Researcher: The target is a glyoxalase/bleomycin resistance/extradiol dioxygenase family protein from Calditrichota.

Target sequence: MMVLIDEVLETCLYVNDIDVAEEFYSRLLNAAAYSRQGERHVFFRVGKTMLLLFNPDETGKPGSVPAHGARGPGHVAFTVSHARIDFWHARLRELDIEIEQEHDWPSGGKSIYFRDPFNNSLELATKDTWP

Starting nanobody, numbered sequentially along the chain: EVQLLESGGGLVQPGGSLRLSCAASGRTSDIFRMAWFRQAPGKERELVSEITRSGFTRYADSVKGRFTISRDNSKNTLYLQMNSLKPEDTAVYYCNAAASDGWRPTEYWGQGTLVTVSS

Here is the predicted structure of the unmutated complex.
């Protein structure tokens, strides 16, 4: 009997201001947060996956779960369809978010790169980026 | 340990306006989101609008441009300004609050206030 990991359940980014993170990601995702704990974290549901925003100053302390934390810019990509690429160009402009780079992958995939307020690298990418 | 009390419902003609209020009391410091839901007879309860502590708002497509959600933090009161009302807006409107000081939210509901839009 073979037992495998099914999929990535969650991903996270580190931020140093949970109020600012909540505001930015609520607007980007067009969704209210799933949950929040003070200055420690704010969580968002994105499809079937969770995006977890952590303050490493709080998550590095002893608590009910093992401590963790990282410094410096992280990276997350969100899946969008090819049909919505033009919408996202306009939406990012509406949100006053500067596009840092657009990339066409050999697979036919497309990516749009930008930053959150904490200098984390965010990406909107089509599924065929990873065939 | 959060109590929500709605008011402001009533009977109004099509094209009219109403303003709903929801007073929050009790342990309100952990509330990160408040919302209005509605339920018409024979239908499922649906989100009408929500607002977060930071001021992010979202509206159901059916009410965009007609309804405005707001809150007064000094009074712990949520509002819904409903303009250009239509018969299909007839429903019981519920105040909802999500509170969290942890991993999962606790949701609180009011008892609802009836809005009837009819000539």
């Amino acid at each position: 009997m073979m037992v495998l990991i099914d999929e990535v359940l969650e991903t996270c980014l580190y931020v140093n201001d949970i109020d600012v993170a909540e505001e930015f990601y609520s607007r980007l995702l067009n969704a209210a947060a799933y949950s929040r704990q003070g200055e420690r974290h704010v969580f968002f549901r994105v499809g079937k996956t969770m995006l977890l925003l952590f303050n490493p100053d709080e998550t590095g302390k002893p608590g009910s779960v093992p401590a963790h934390g990282a410094r410096g810019p992280g990276h997350v990509a969100f899946t969008v369809s090819h049909a919505r690429i033009d919408f996202w160009h306009a939406r990012l402009r509406e949100l006053d978010i500067e596009i840092e780079q657009e990339h066409d992958w050999p697979s036919g995939g497309k990516s749009i790169y930008f930053r959150d307020p904490f200098n984390n690298s965010l990406e909107l990418a089509t599924k065929d980026t990873w065939p | 340990e959060v109590q929500l009390l709605e008011s402001g419902g009533g009977l109004v003609q099509p094209g009219g306006s109403l303003r709903l209020s929801c007073a929050a009391s009790g342990r309100t410091s952990d509330i990160f989101r408040m919302a209005w839901f509605r339920q018409a007879p024979g239908k499922e309860r649906e989100l009408v609008s929500e607002i977060t502590r930071s001021g992010f708002t979202r509206y159901a497509d059916s009410v965009k441009g007609r309804f405005t959600i707001s809150r007064d933090n000094s009074k712990n009161t949520l509002y819904l300004q409903m303009n250009s009302l239509k018969p299909e807006d007839t429903a019981v409107y519920y105040c909802n609050a999500a509170a969290s000081d942890g991993w999962r939210p606790t949701e609180y509901w009011g008892q609802g206030t009836l809005v009837t839009v009819s000539s």

Modeller: All structures and outcomes here are computed, and none is confirmed by experiment.

Researcher: The first trial is Thr52Val+Trp103Ser. In the binder's CDR2, Thr52 rests against target Ala32. In CDR3, Trp103 lies against target Arg40, His41, Phe43 and Val65, and its backbone hydrogen-bonds to Ser35. Is the variant predicted to bind less well than the starting design?

Modeller: Yes, less well, and it has no reliable placement on the target. Serine cannot cover the surface that tryptophan does, which is a plausible cause, though the two replacements are not separated. The starting design remains the current lead.

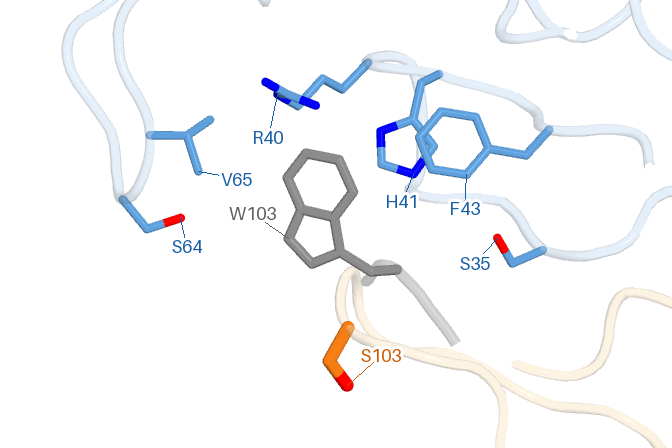
Trp103Ser overlaid on the earlier pose near target Arg40, His41 and Phe43, with the old side chain gray, the new one orange and target residues blue. Each close-up shows one of several predicted models, with close polar atoms joined by dashes; only those that persist from model to model count as bonds in the text.

Researcher: Binder Phe32, in CDR1, contacts target Ala33, Tyr34 and Ser35, while binder Phe56 contacts Ser26, Arg27, Asn30 and Ala31. What would you expect Phe32Trp+Phe56Tyr to do to binding?

Modeller: Probably weaken it, so neither is kept. The model cannot position this variant with confidence. Both side chains grow, and either might crowd the interface.

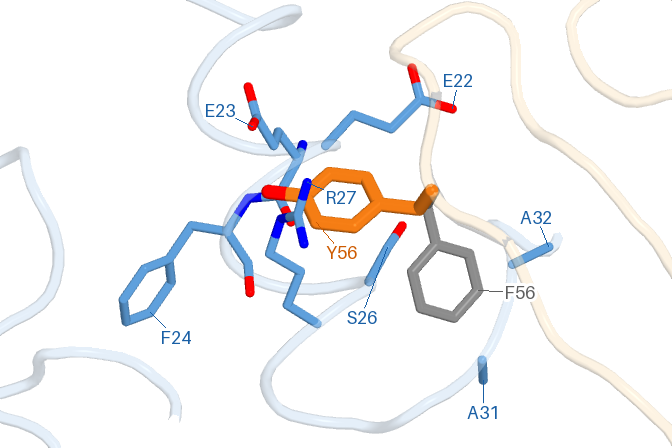
Phe56Tyr overlaid on the earlier pose beside target Ser26, Arg27 and Ala31.

Researcher: Phe32Leu replaces that same ring against target Ala33, Tyr34 and Ser35. Should it count as a predicted gain of binding?

Modeller: Yes, a large gain, and it becomes the current lead. Leucine keeps Ala33 and Ser35 but gives up Tyr34. Elsewhere, binder Arg53 forms a salt bridge with target Glu22, and binder Gly102 makes a backbone-to-backbone hydrogen bond with Arg36, although Phe56 leaves Ala31. The smaller hydrophobic side chain may let the neighbouring loops settle more favorably.

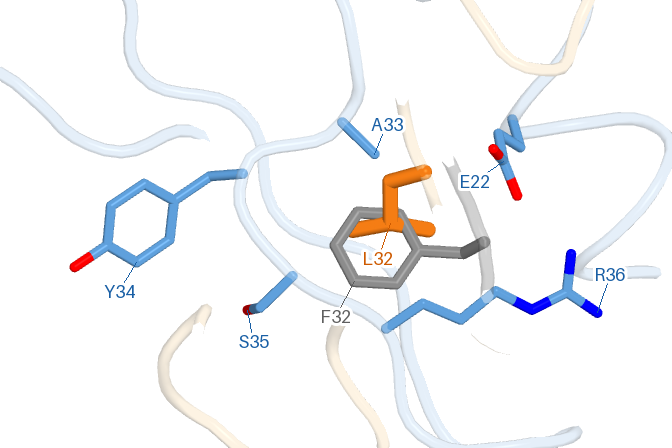
Phe32Leu with target Ala33, Tyr34 and Ser35.

Researcher: Next is Ser100Glu+Trp103Gln. Binder Ser100 sits against target Ser35 and hydrogen-bonds to the Arg36 backbone, and Trp103 still covers the patch around Phe43. Does the modelled variant bind less well than the current lead?

Modeller: Yes, much less well, and it is dropped. No dependable binding arrangement emerges. Glutamate may be too long for serine's place beside the target strand, and glutamine lacks tryptophan's broad ring. Either could be responsible.

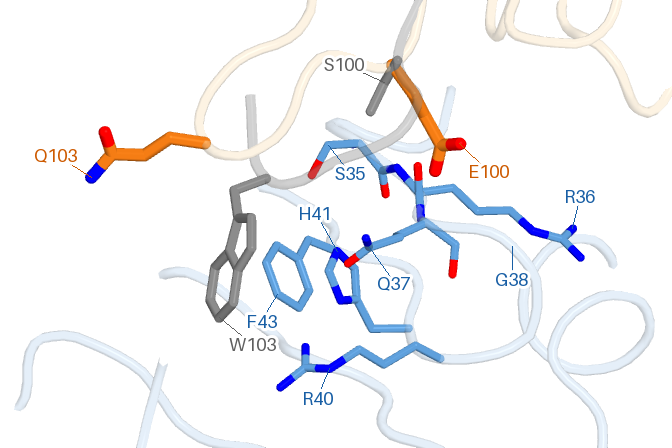
Ser100Glu and Trp103Gln overlaid on the earlier pose near target Ser35, Arg36, His41 and Phe43.

Researcher: Binder Arg58 only grazes target Asn30, while Trp103 meets Arg40, His41, Phe43 and Val65. What effect do you expect from Arg58Phe+Trp103Asp?

Modeller: Probably much weaker binding, so the current lead stays. The complex is too uncertain to read contacts from. Aspartate would put a small, charged group against a partly hydrophobic patch, which seems costly even with Arg40 nearby, but Arg58Phe may contribute too.

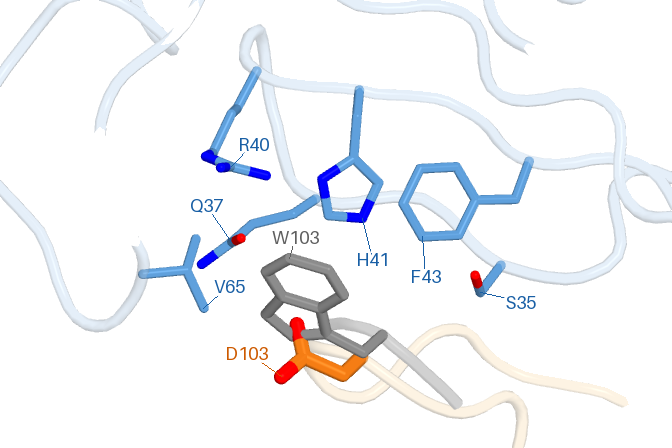
Trp103Asp overlaid on the earlier pose near target Arg40, His41, Phe43 and Val65.

Researcher: Binder Arg53 pairs with target Glu22 but also lies near the positively charged Arg36, and Arg58 has its faint contact with Asn30. Is Arg53Gln+Arg58Tyr a gain-of-binding variant in the predictions?

Modeller: No, it loses heavily and is set aside, with no trustworthy pose. Glutamine would remove both the repulsion and the salt bridge, and the bridge may matter more. However, both trials with an aromatic residue at 58 fare badly, so that position could also be the cause.

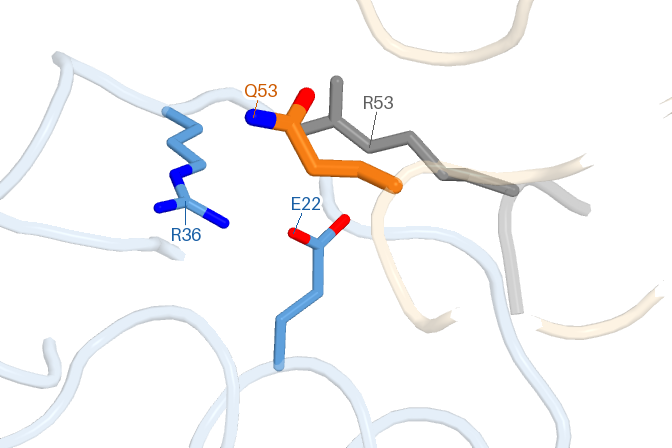
Arg53Gln with target Glu22 and Arg36.

Researcher: Asp101His changes a CDR3 residue that just brushes target Arg36, Gln37 and Gly38. Is it predicted to bind less well than the current lead?

Modeller: Yes, less well, so aspartate stays. Histidine still brushes Arg36 and Gln37, and such light contacts explain little. Perhaps aspartate's negative charge helps near Arg36, since electrostatic attraction does not require close packing.

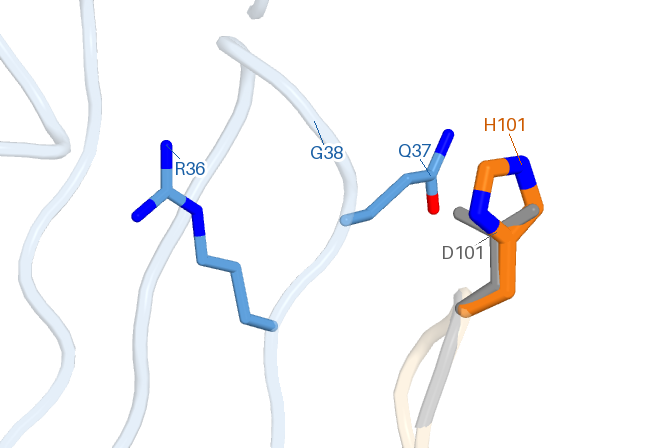
Asp101His with target Arg36, Gln37 and Gly38.

Researcher: Binder Phe56 now has no consistent target contact, while Ser100 holds Ser35 and the Arg36 backbone. What should Phe56Tyr+Ser100Lys do to the strength of binding?

Modeller: The prediction is that it weakens greatly, and neither is kept. The model finds no convincing placement. Lysine would bring length and positive charge close to Arg36, though Phe56Tyr also appears in an earlier weakened pair and cannot be cleared.

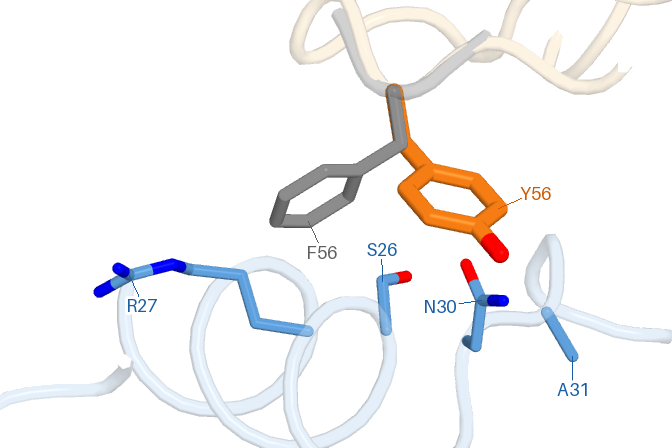
Phe56Tyr overlaid on the earlier pose near target Ser26, Arg27, Asn30 and Ala31.

Researcher: Binder Thr52 rests on target Ala32, and Arg104 in CDR3 skims Tyr34 and Ser35. Should Thr52Val+Arg104Phe be considered a predicted gain?

Modeller: Yes, it gains binding, and both enter the current lead. Val52 keeps the Ala32 contact, and Phe104 packs against Tyr34. Valine swaps threonine's hydroxyl for a methyl, which should suit an alanine neighbour, and phenylalanine offers Tyr34 an aromatic partner. The credit cannot be divided, but valine's presence here points to Trp103Ser as the likelier problem in the first trial.

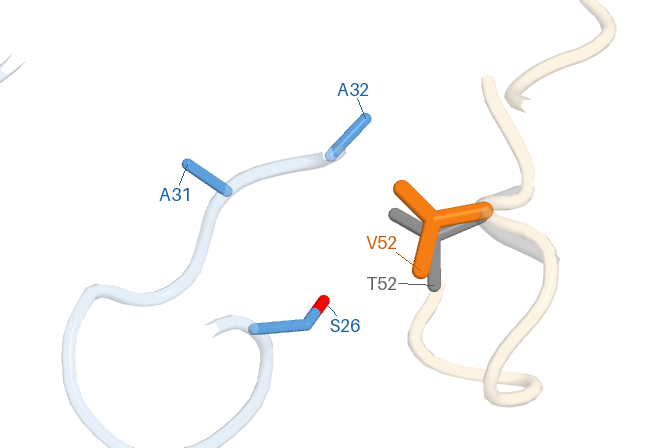
Thr52Val with target Ser26, Ala31 and Ala32.

Researcher: Binder Gly102 uses its backbone to hydrogen-bond with target His41 and the Arg36 backbone. Does Gly102Glu bind less well in the model?

Modeller: No, about as well, and the current lead keeps glycine. Both hydrogen bonds survive, while binder Trp103 loses its packing against Arg40. The position appears to work through its main chain, which would explain why glutamate is tolerated without benefit.

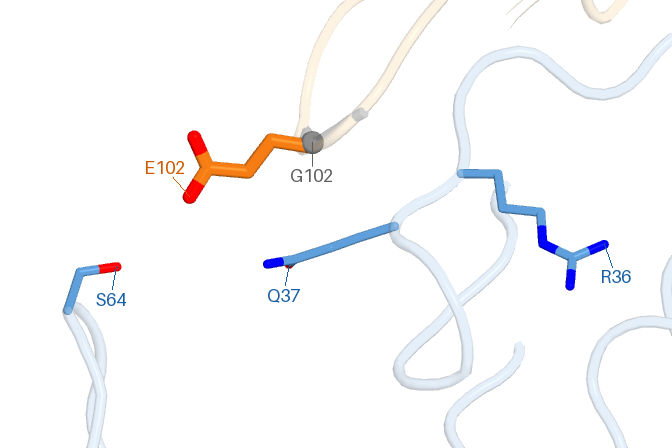
Gly102Glu with target Arg36, Gln37 and Ser64.

Researcher: In the current lead, Phe56 touches target Asn30, and Trp103 has its usual contacts with Ser35, Arg40, His41, Phe43 and Val65. What would you expect from Phe56Met+Trp103Tyr?

Modeller: Probably no real change in binding, and the pair is not carried forward. Met56 reaches Ser26, Asn30 and Ala31, and binder Arg58 settles against Asn30. Tyr103 loses Val65 but keeps the backbone bond to Ser35, packs on His41 and Phe43, and hydrogen-bonds to Arg40. An aromatic ring seems to preserve what serine, glutamine and aspartate may not, although the two replacements could be offsetting each other.

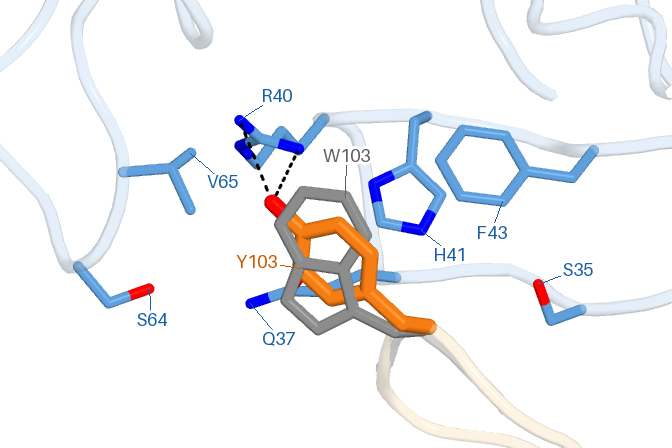
Trp103Tyr with target Ser35, Arg40, His41, Phe43 and Val65.

Researcher: Binder Ser54, in CDR2, hydrogen-bonds to target Ser26, and Phe56 touches Asn30. Does Ser54Gln+Phe56Met count as a predicted gain of binding?

Modeller: Yes, it gains, and it becomes the current lead. Gln54 hydrogen-bonds to Glu22 and Ser26, packs against both and Glu23, and bonds to Arg27 through its backbone. Met56 lies against Ser26 and Arg27. Glutamine's reach and amide group appear to suit this polar helix, with flexible methionine fitting alongside. The new bonds make Gln54 a plausible contributor, but it is never tried alone.

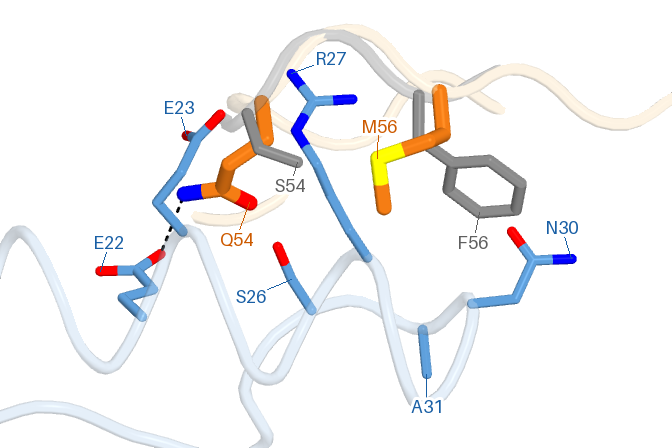
Ser54Gln and Phe56Met with target Glu22, Glu23, Ser26 and Arg27.

Researcher: Val52Leu+Ser100Gln changes the binder residue on target Ala32 and the one on Ser35 and the Arg36 backbone. Is it predicted to bind less well than the current lead?

Modeller: Yes, far less well, so both are discarded. Its position on the target is unresolved. Each replacement lengthens a small side chain already in contact, so crowding at either site is a reasonable guess.

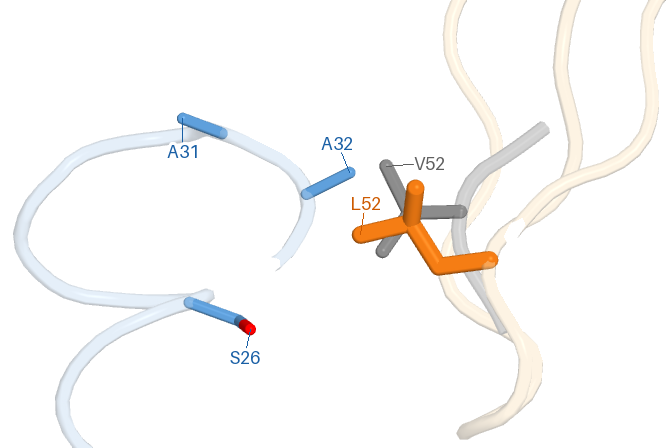
Val52Leu overlaid near target Ser26, Ala31 and Ala32.

Researcher: Binder Ser100 still bonds to the target's Arg36 backbone, and Asp101 lightly touches Arg36, Gln37 and Gly38. What do you expect Ser100Pro+Asp101Ile to do?

Modeller: Probably weaken binding sharply, leaving the current lead unchanged. Again there is no reliable pose. Proline removes the hydroxyl and constrains the loop, while isoleucine removes a charge that may be useful. Every replacement of Ser100 so far accompanies a large loss, though always with a second change.

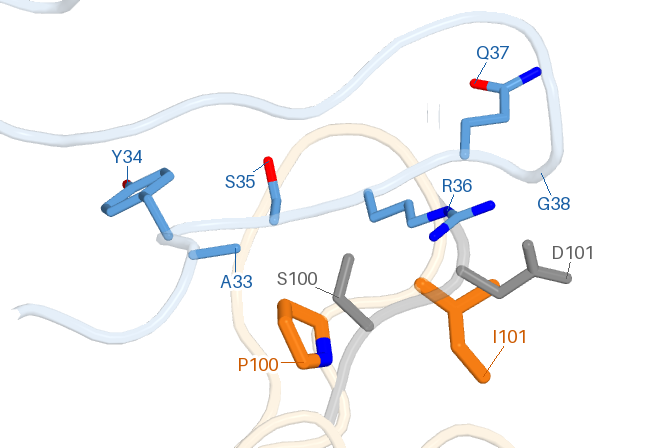
Ser100Pro and Asp101Ile with the target stretch from Ala33 to Gly38.

Researcher: Binder Gln54 engages target Glu22, Glu23, Ser26 and Arg27, and Met56 rests on the latter two. Should Gln54Tyr+Met56Asp be considered a predicted gain?

Modeller: No, it loses a great deal and is not kept. Neither new residue holds a consistent target contact. Tyrosine may be unable to reproduce glutamine's hydrogen bonds, and aspartate trades methionine's packing surface for a negative charge near an already acidic stretch of helix.

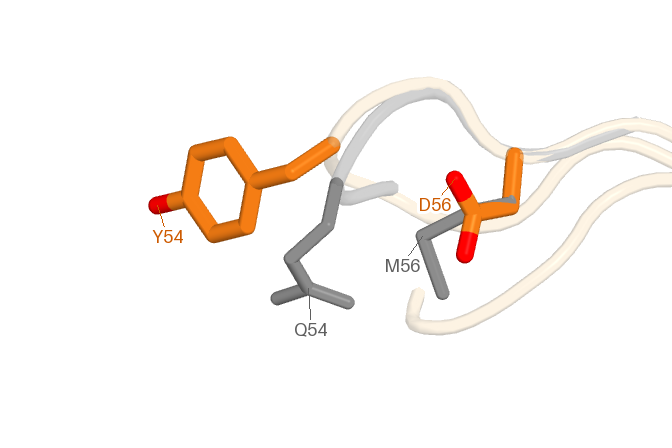
Gln54Tyr and Met56Asp, with the old binder overlaid on the new pose and no target residue near enough to draw.

Researcher: Which design is best overall?

Modeller: The one carrying Phe32Leu+Thr52Val+Ser54Gln+Phe56Met+Arg104Phe. It is predicted to bind far better than the start, with a confidently modelled interface.

Final sequence: EVQLLESGGGLVQPGGSLRLSCAASGRTSDILRMAWFRQAPGKERELVSEIVRQGMTRYADSVKGRFTISRDNSKNTLYLQMNSLKPEDTAVYYCNAAASDGWFPTEYWGQGTLVTVSS

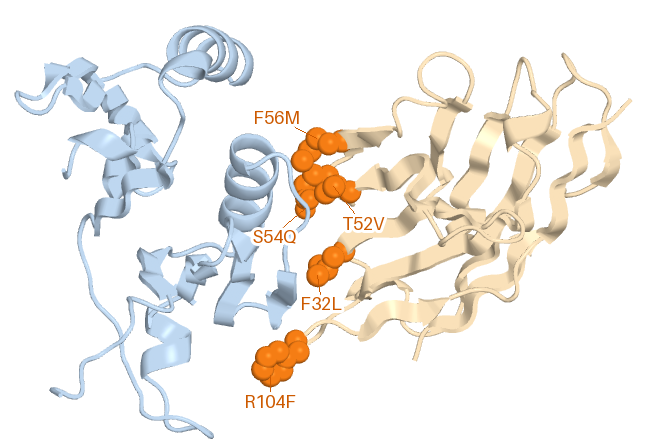
The whole final complex, with the target pale blue, the binder pale orange and side chains that differ from the start as orange spheres.

Researcher: What does this target want from a binder?

Modeller: The predictions favor a CDR3 that hydrogen-bonds along the target strand at Ser35 and Arg36, using small Ser100 and the backbones of residues 102 and 103. They favor a large aromatic at 103 over His41 and Phe43, with tryptophan retained and tyrosine apparently tolerated. Binder Phe104 and Pro105 pack against Tyr34, and aspartate is preferred to histidine at 101.

Around target Ala32, Ala33 and Ser35, they favor modest hydrophobic residues: valine at binder position 52 and leucine at 32, the clearest single improvement. Against the helix, they favor Arg53 paired with Glu22, a long polar residue such as Gln54, and flexible Met56.

They argue against small or non-aromatic polar residues at 103, replacing Ser100, added bulk at 32 or 52, losing the arginines at 53 and 58, and tyrosine at 54 with aspartate at 56. These warnings come from paired replacements, so each is less certain for any one position.